Side-chain replacements in a minibinder for the Brucella hemin receptor

The target, a hemin receptor from Brucella or possibly one domain of it: MIGPHDGKELALLLSGEKGVARFSVTENLSPEDVGDAEFEPHVRAGKIKKHIVHSKSGPPIETRYYYLAHEEWRLKLDLLISELMHTPAMKEFTSEDLYRLDGWLLGYDAEDVEDFIAQWKERRNKHISESDP

The starting minibinder, 82 residues long: MNEEFEKELEELIEMIENADEDDPPEVREKIEEFTEKILESDEMSKKEKLEFIKAIFLAFIKKIQSLADKKKKKKFKKFFFR

The binder's second and third helices lie against a largely helical surface of the target that includes Trp73, Leu77, Leu84, Phe93 and Trp104, with charged residues around them. The binder's tail, a loop rich in lysine and phenylalanine, runs past the target's N-terminus, Tyr108, Asp112 and Phe116. All structures and effects described here are computed, and none has been confirmed by experiment.

Each mutant is made from, and compared with, the template, meaning the most favorable design up to that point. Replaced residues always belong to the binder, and the residues they touch belong to the target.

The first mutant has asparagine in place of Lys54 and tyrosine in place of Lys73. Lys54, on the third helix, forms a salt bridge with target Glu92, hydrogen-bonds to the backbone of Ala89 and rests against Phe93, while Lys73 in the tail only grazes Asp115. This mutant is expected to be a much weaker binder, and it cannot be placed reliably on the target. Asparagine is short and neutral, so losing the lysine's reach and charge is a plausible cause, though the tyrosine may contribute.

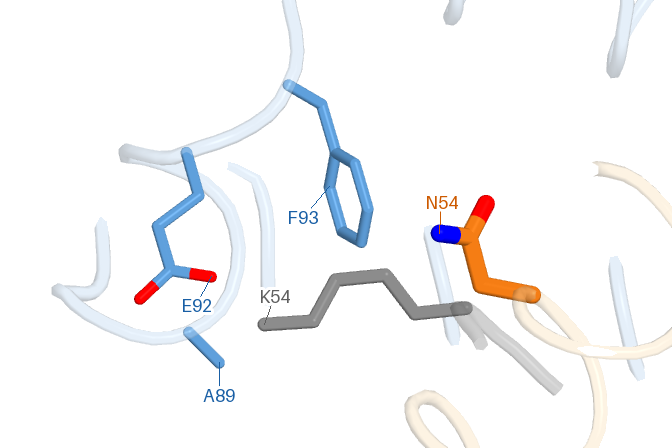
Asparagine in place of Lys54 near target Ala89, Glu92 and Phe93, with the old side chain gray, the new one orange and target residues blue. Dashes in these pictures mark polar contacts in a single prediction; a bond that most other predictions lack is treated as absent in the text.

The next mutant puts alanine in place of Leu58, which touches target Phe93, and valine in place of Lys75, whose backbone hydrogen-bonds to that of Met1. A much weaker binder is expected, again without a dependable binding position. Alanine would cover less of the aromatic ring, and the branched valine may alter the tail's path, but the two effects cannot be separated.

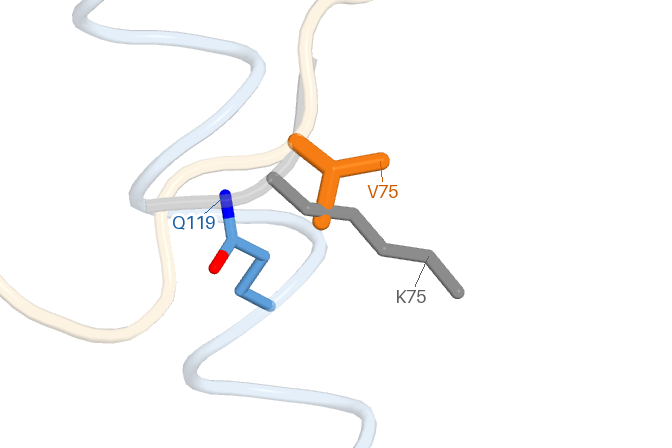
Valine in place of Lys75, with target Gln119.

Tyrosine in place of Lys46 comes paired with serine in place of Phe76. Lys46 lies against target Leu80 and forms a salt bridge with Glu83. Phe76 sits among Met1, Pro4, Asp112, Asp115 and Phe116, with a backbone hydrogen bond to Gln119. The pair is expected to make a far weaker binder. No trustworthy complex emerges, perhaps because a charge pair and a well-surrounded ring disappear together.

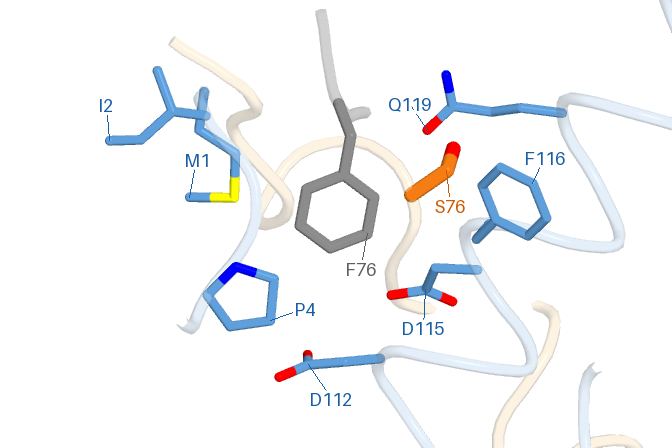
Serine in place of Phe76, overlaid on the template's pose, with target Met1, Pro4, Asp112, Asp115 and Phe116.

Another mutant carries glycine in place of Leu50 and methionine in place of Phe76. Leu50 nestles against target Leu84, Ala89 and Met90, and Phe76 has the neighbors just described. This too is expected to be a far weaker binder, with its position left uncertain. Glycine removes a hydrophobic side chain and tends to destabilize helices, so the result says little about methionine alone.

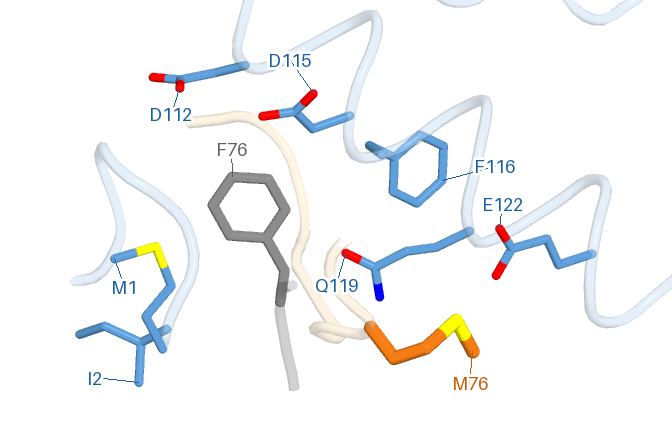
Methionine in place of Phe76, overlaid on the template's pose, with target Met1, Asp112, Asp115 and Phe116.

Leucine in place of Phe76 is then combined with glutamate in place of Lys77, whose backbone pairs with that of target Met1. The expectation is a weaker binder. Leucine still touches Asp115 and Phe116 but loses Met1, Pro4 and Asp112, and the glutamate merely brushes Gln119. Binder Lys74 also lets go of Met1, Asp112 and Asp115, although binder Arg82 gains a salt bridge to Asp6. The tail appears to loosen, whether from the missing ring or from a new negative charge near an acidic surface.

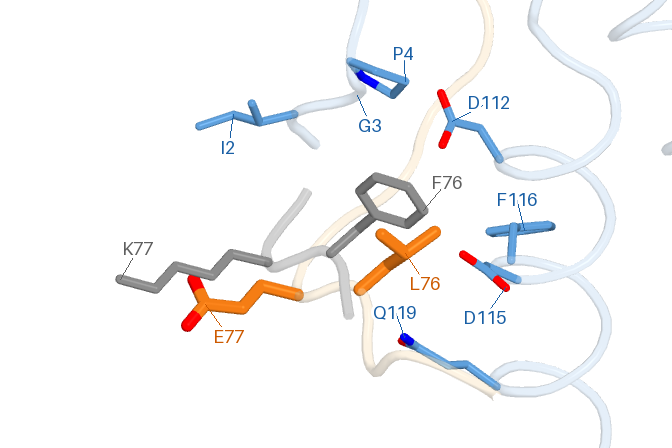
Leucine in place of Phe76 and glutamate in place of Lys77, with target Pro4, Asp112, Asp115, Phe116 and Gln119.

The following mutant has glutamine in place of Lys54, the partner of target Glu92, and leucine in place of Ala68, which touches Glu114 just beyond the third helix. It is expected to be a weaker binder. Glutamine keeps the contact with Phe93 but makes neither the salt bridge nor the hydrogen bond to Ala89, while the leucine lies against Ala110 and Glu111. As with asparagine, a neutral amide seems a poor substitute for lysine here.

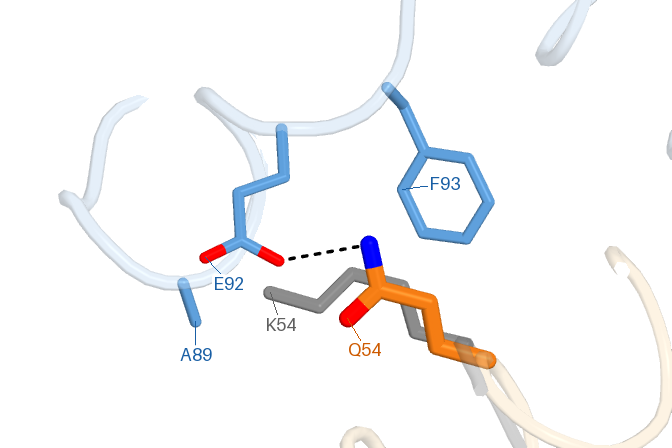
Glutamine in place of Lys54, with target Ala89, Glu92 and Phe93.

Leucine in place of Ala68 appears again, now with arginine in place of Gln65, a third-helix residue resting against target Arg100. This combination is expected to be a stronger binder, and it becomes the template. The leucine again covers Ala110 and Glu111, and the arginine stays against Arg100 despite their shared charge. Added surface contact and the nearby acidic Glu114 may outweigh that repulsion, but neither replacement is tested alone.

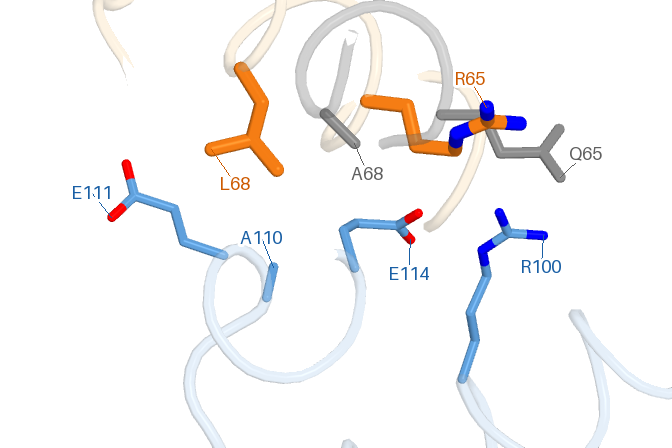
Arginine in place of Gln65 and leucine in place of Ala68, with target Arg100, Ala110, Glu111 and Glu114.

From this template comes a mutant with proline in place of Glu36 and leucine in place of Phe81. Glu36, on the second helix, leans on target Trp73, and Phe81 fills a pocket lined by Tyr99, Asp102, Gly103, Tyr108, Val113 and Phe116. A weaker binder is expected. Proline hardly reaches Trp73, and leucine retains only Gly103, Tyr108 and Phe116. A strained helix and an underfilled pocket are both plausible causes.

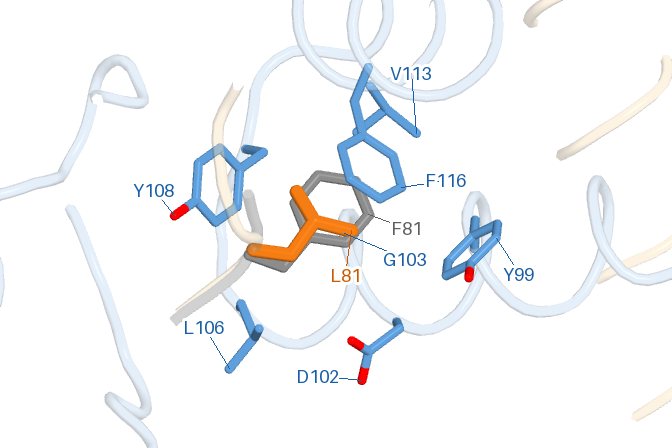
Leucine in place of Phe81, with target Tyr99, Asp102, Gly103, Tyr108, Val113 and Phe116.

The same leucine in place of Phe81 is next joined by aspartate in place of Glu51, a third-helix residue close to the like-charged target Glu92. The mutant is expected to be a weaker binder. Neither new side chain holds a lasting contact, and binder Phe76 and Phe79 lose some of theirs. Any relief from charge repulsion apparently fails to make up for vacating the pocket.

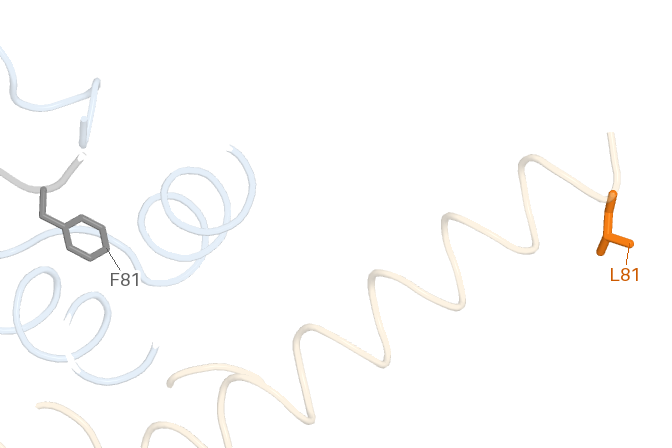
Leucine in place of Phe81, with the template overlaid on the new pose and no target residue near enough to draw.

A single replacement follows, leucine in place of Glu36, the neighbor of target Trp73. The result is expected to be a weaker binder. Leucine still touches Trp73, and some contacts are even gained elsewhere, so the contacts do not explain the decline.

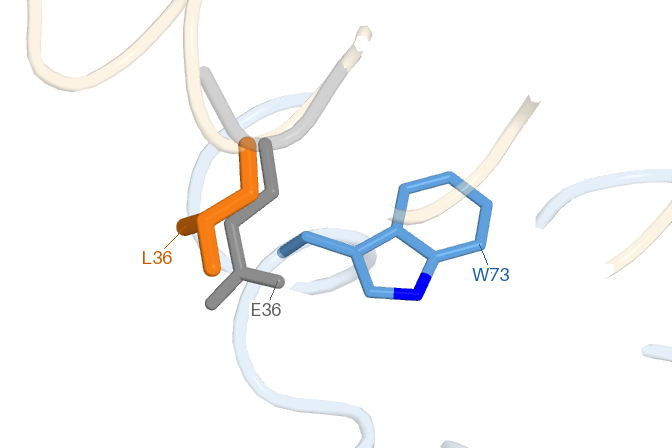
Leucine in place of Glu36, with target Trp73.

In the tail, one mutant takes arginine in place of Lys73, which grazes target Asp115, and lysine in place of Phe79, which lies among Gly3, Pro4, Tyr108, Asp112 and Phe116. It is expected to be a weaker binder. The arginine finds no stable partner, the lysine keeps only Phe116, and binder Phe76 and Phe81 also shed contacts. A flexible, charged chain probably cannot fill the space that a flat ring does.

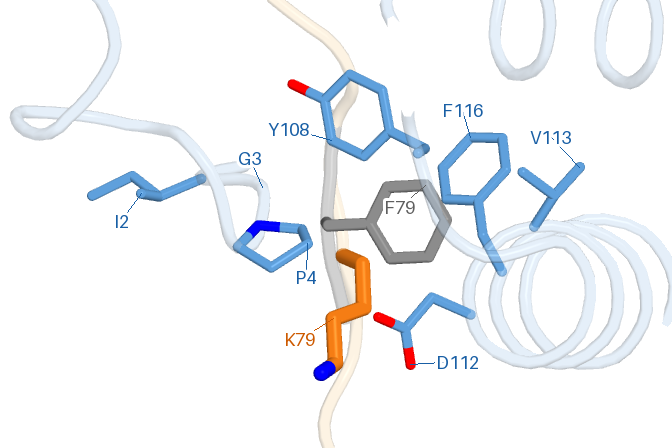
Lysine in place of Phe79, with target Gly3, Pro4, Tyr108, Asp112 and Phe116.

Proline in place of Glu32 is paired with glutamine in place of Lys78. Glu32, on the second helix, touches target Trp73 and forms a salt bridge with Arg74, but also sits near the like-charged Glu71. Lys78 has only slight contact with Ile2 and Gly3. Here a much weaker binder is expected, and no reliable complex is obtained. Proline lacks the backbone hydrogen that a helix needs, making it the likelier culprit, though this is unproven.

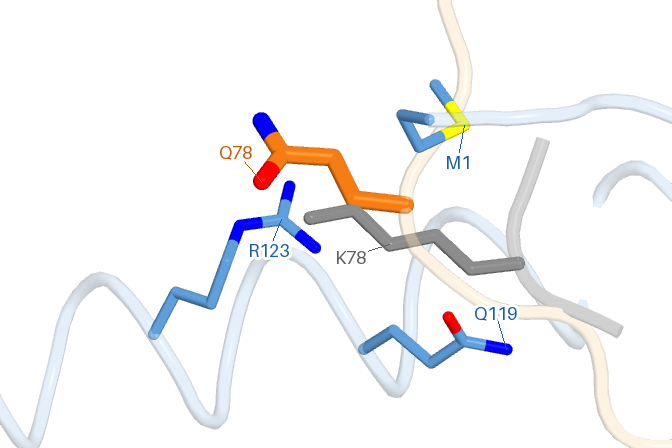
Glutamine in place of Lys78, with target Met1, Gln119 and Arg123.

Another pairing is serine in place of Leu39, which lies against target Trp73 and Leu77, and tyrosine in place of Phe81 in its pocket. This mutant is expected to be a far weaker binder. The binder shifts on the target, with serine just brushing Lys76 and tyrosine making no consistent contact. Serine gives up hydrophobic surface, and the pocket may have no room for a hydroxyl group.

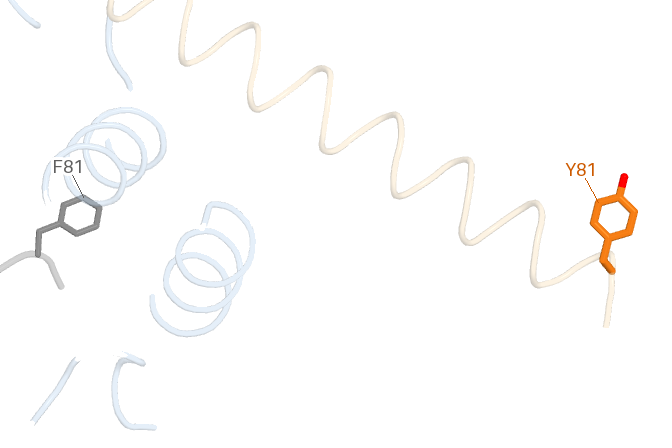
Tyrosine in place of Phe81, with the template overlaid on the new pose and no target residue near enough to draw.

The next mutant has only methionine in place of Lys72, a tail residue in glancing contact with target Glu111. A weaker binder is the expected result. Methionine makes no lasting contact, the binder moves, and its Phe76 and Phe79 lose some of their hold. The lysine's charge may help steer the tail toward this acidic region even without a close contact.

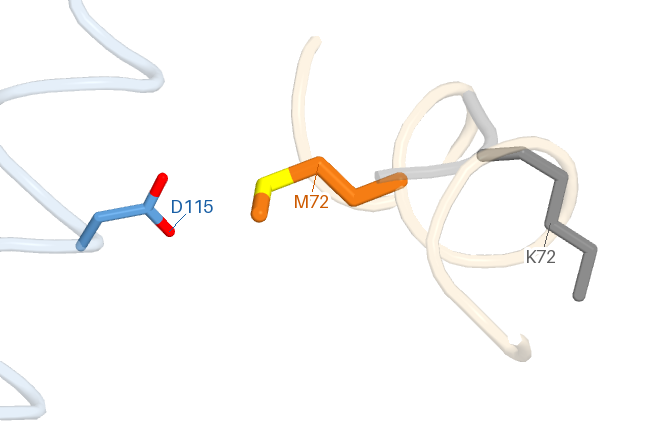
Methionine in place of Lys72, with target Asp115.

Asparagine in place of Glu32 is now combined with phenylalanine in place of Leu58. Glu32 has its mixed surroundings of target Glu71, Trp73 and Arg74, while Leu58 in this template only skims Asp97. The mutant is expected to be a stronger binder and takes over as the template. Asparagine keeps Trp73 and hydrogen-bonds to Trp104, giving up both the salt bridge and the repulsion. The phenylalanine spreads across Glu92, Phe93 and Asp97, and binder Phe57 gains Phe93 and Asp97. The new hydrogen bond, the broader aromatic contact or both could account for the gain.

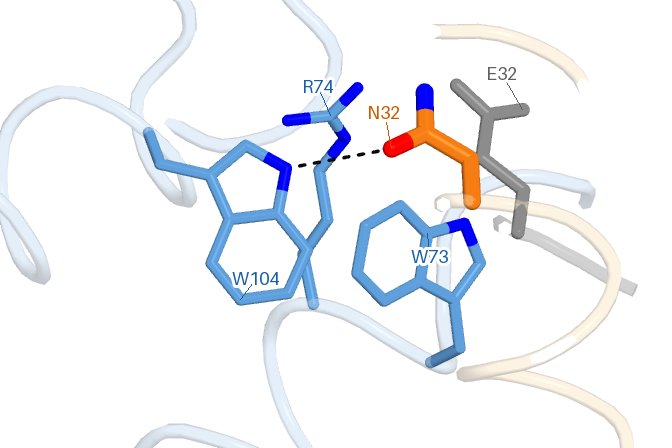
Asparagine in place of Glu32, with target Trp73, Arg74 and Trp104.

Arginine in place of Lys73, still only near target Asp115, is then tried with leucine in place of Phe80, which touches Asp6 and makes backbone hydrogen bonds to Asp6 and Tyr108. This is expected to be about as strong a binder as the template, which is retained. Neither new residue holds a steady contact, and binder Arg65 loses a salt bridge it has with Glu114 in the template. The contacts do not explain why these losses cost so little, but the tolerance of Arg73 suggests that replacing Phe79 caused the earlier decline.

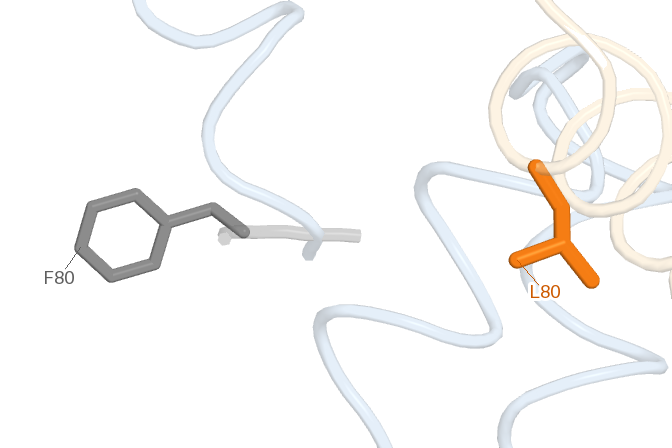
Leucine in place of Phe80, with the template overlaid on the new pose and no target residue near enough to draw.

Another single replacement puts leucine in place of Lys47, a third-helix residue that scarcely reaches target Leu84. The mutant is expected to be a stronger binder and becomes the template. The new leucine settles against Leu84, with no other notable change in contacts. It probably extends the hydrophobic patch already covered by binder Leu50, while the lysine had no salt bridge to lose.

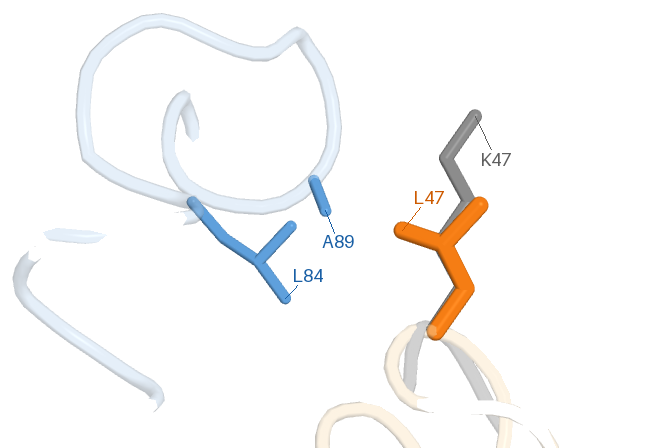
Leucine in place of Lys47, with target Leu84 and Ala89.

This last template is the best design overall, carrying Asn32, Leu47, Phe58, Arg65 and Leu68. Its interface is modelled with confidence, and it is expected to be a much stronger binder than the starting design.

Its sequence: MNEEFEKELEELIEMIENADEDDPPEVREKINEFTEKILESDEMSKLEKLEFIKAIFFAFIKKIRSLLDKKKKKKFKKFFFR

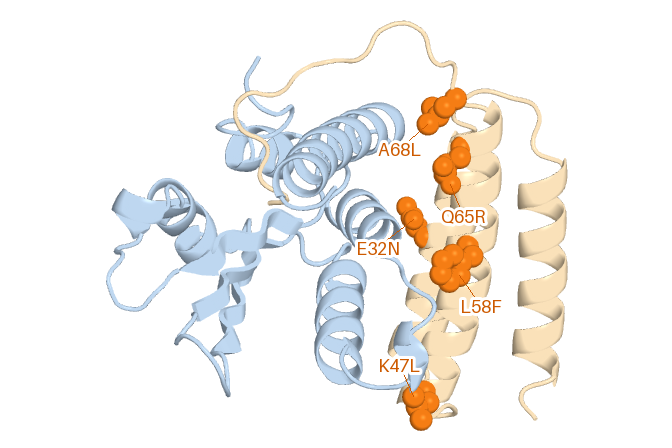
The whole final complex, with the target pale blue, the binder pale orange and the side chains that differ from the start as orange spheres.

Along the binder's helices, the predictions favor hydrophobic side chains: Leu39 against target Trp73 and Leu77, Leu47 and Leu50 against Leu84, and Phe57 and Phe58 over Phe93. Among polar contacts, they favor binder Lys54 at target Glu92, Lys46 at Glu83 and a neutral Asn32 bonded to Trp104. Binder Arg65 and Leu68 are favored together, reaching target Glu114 and Ala110. In the tail, they favor phenylalanine at 76, 79 and 81 around target Pro4, Tyr108 and Phe116, with lysines at 72 and 74 near the acidic residues. Binder positions 73 and 80 appear more tolerant.

The predictions disfavor proline or glycine in the contacting helices, smaller side chains at hydrophobic contacts, neutral amides at binder position 54 and replacement of those three tail phenylalanines, although most of this evidence comes from paired replacements. Nor do they reward hydrophobicity everywhere: leucine is favored at binder position 47, while leucine at 36 and methionine at 72 are each expected to make a weaker binder.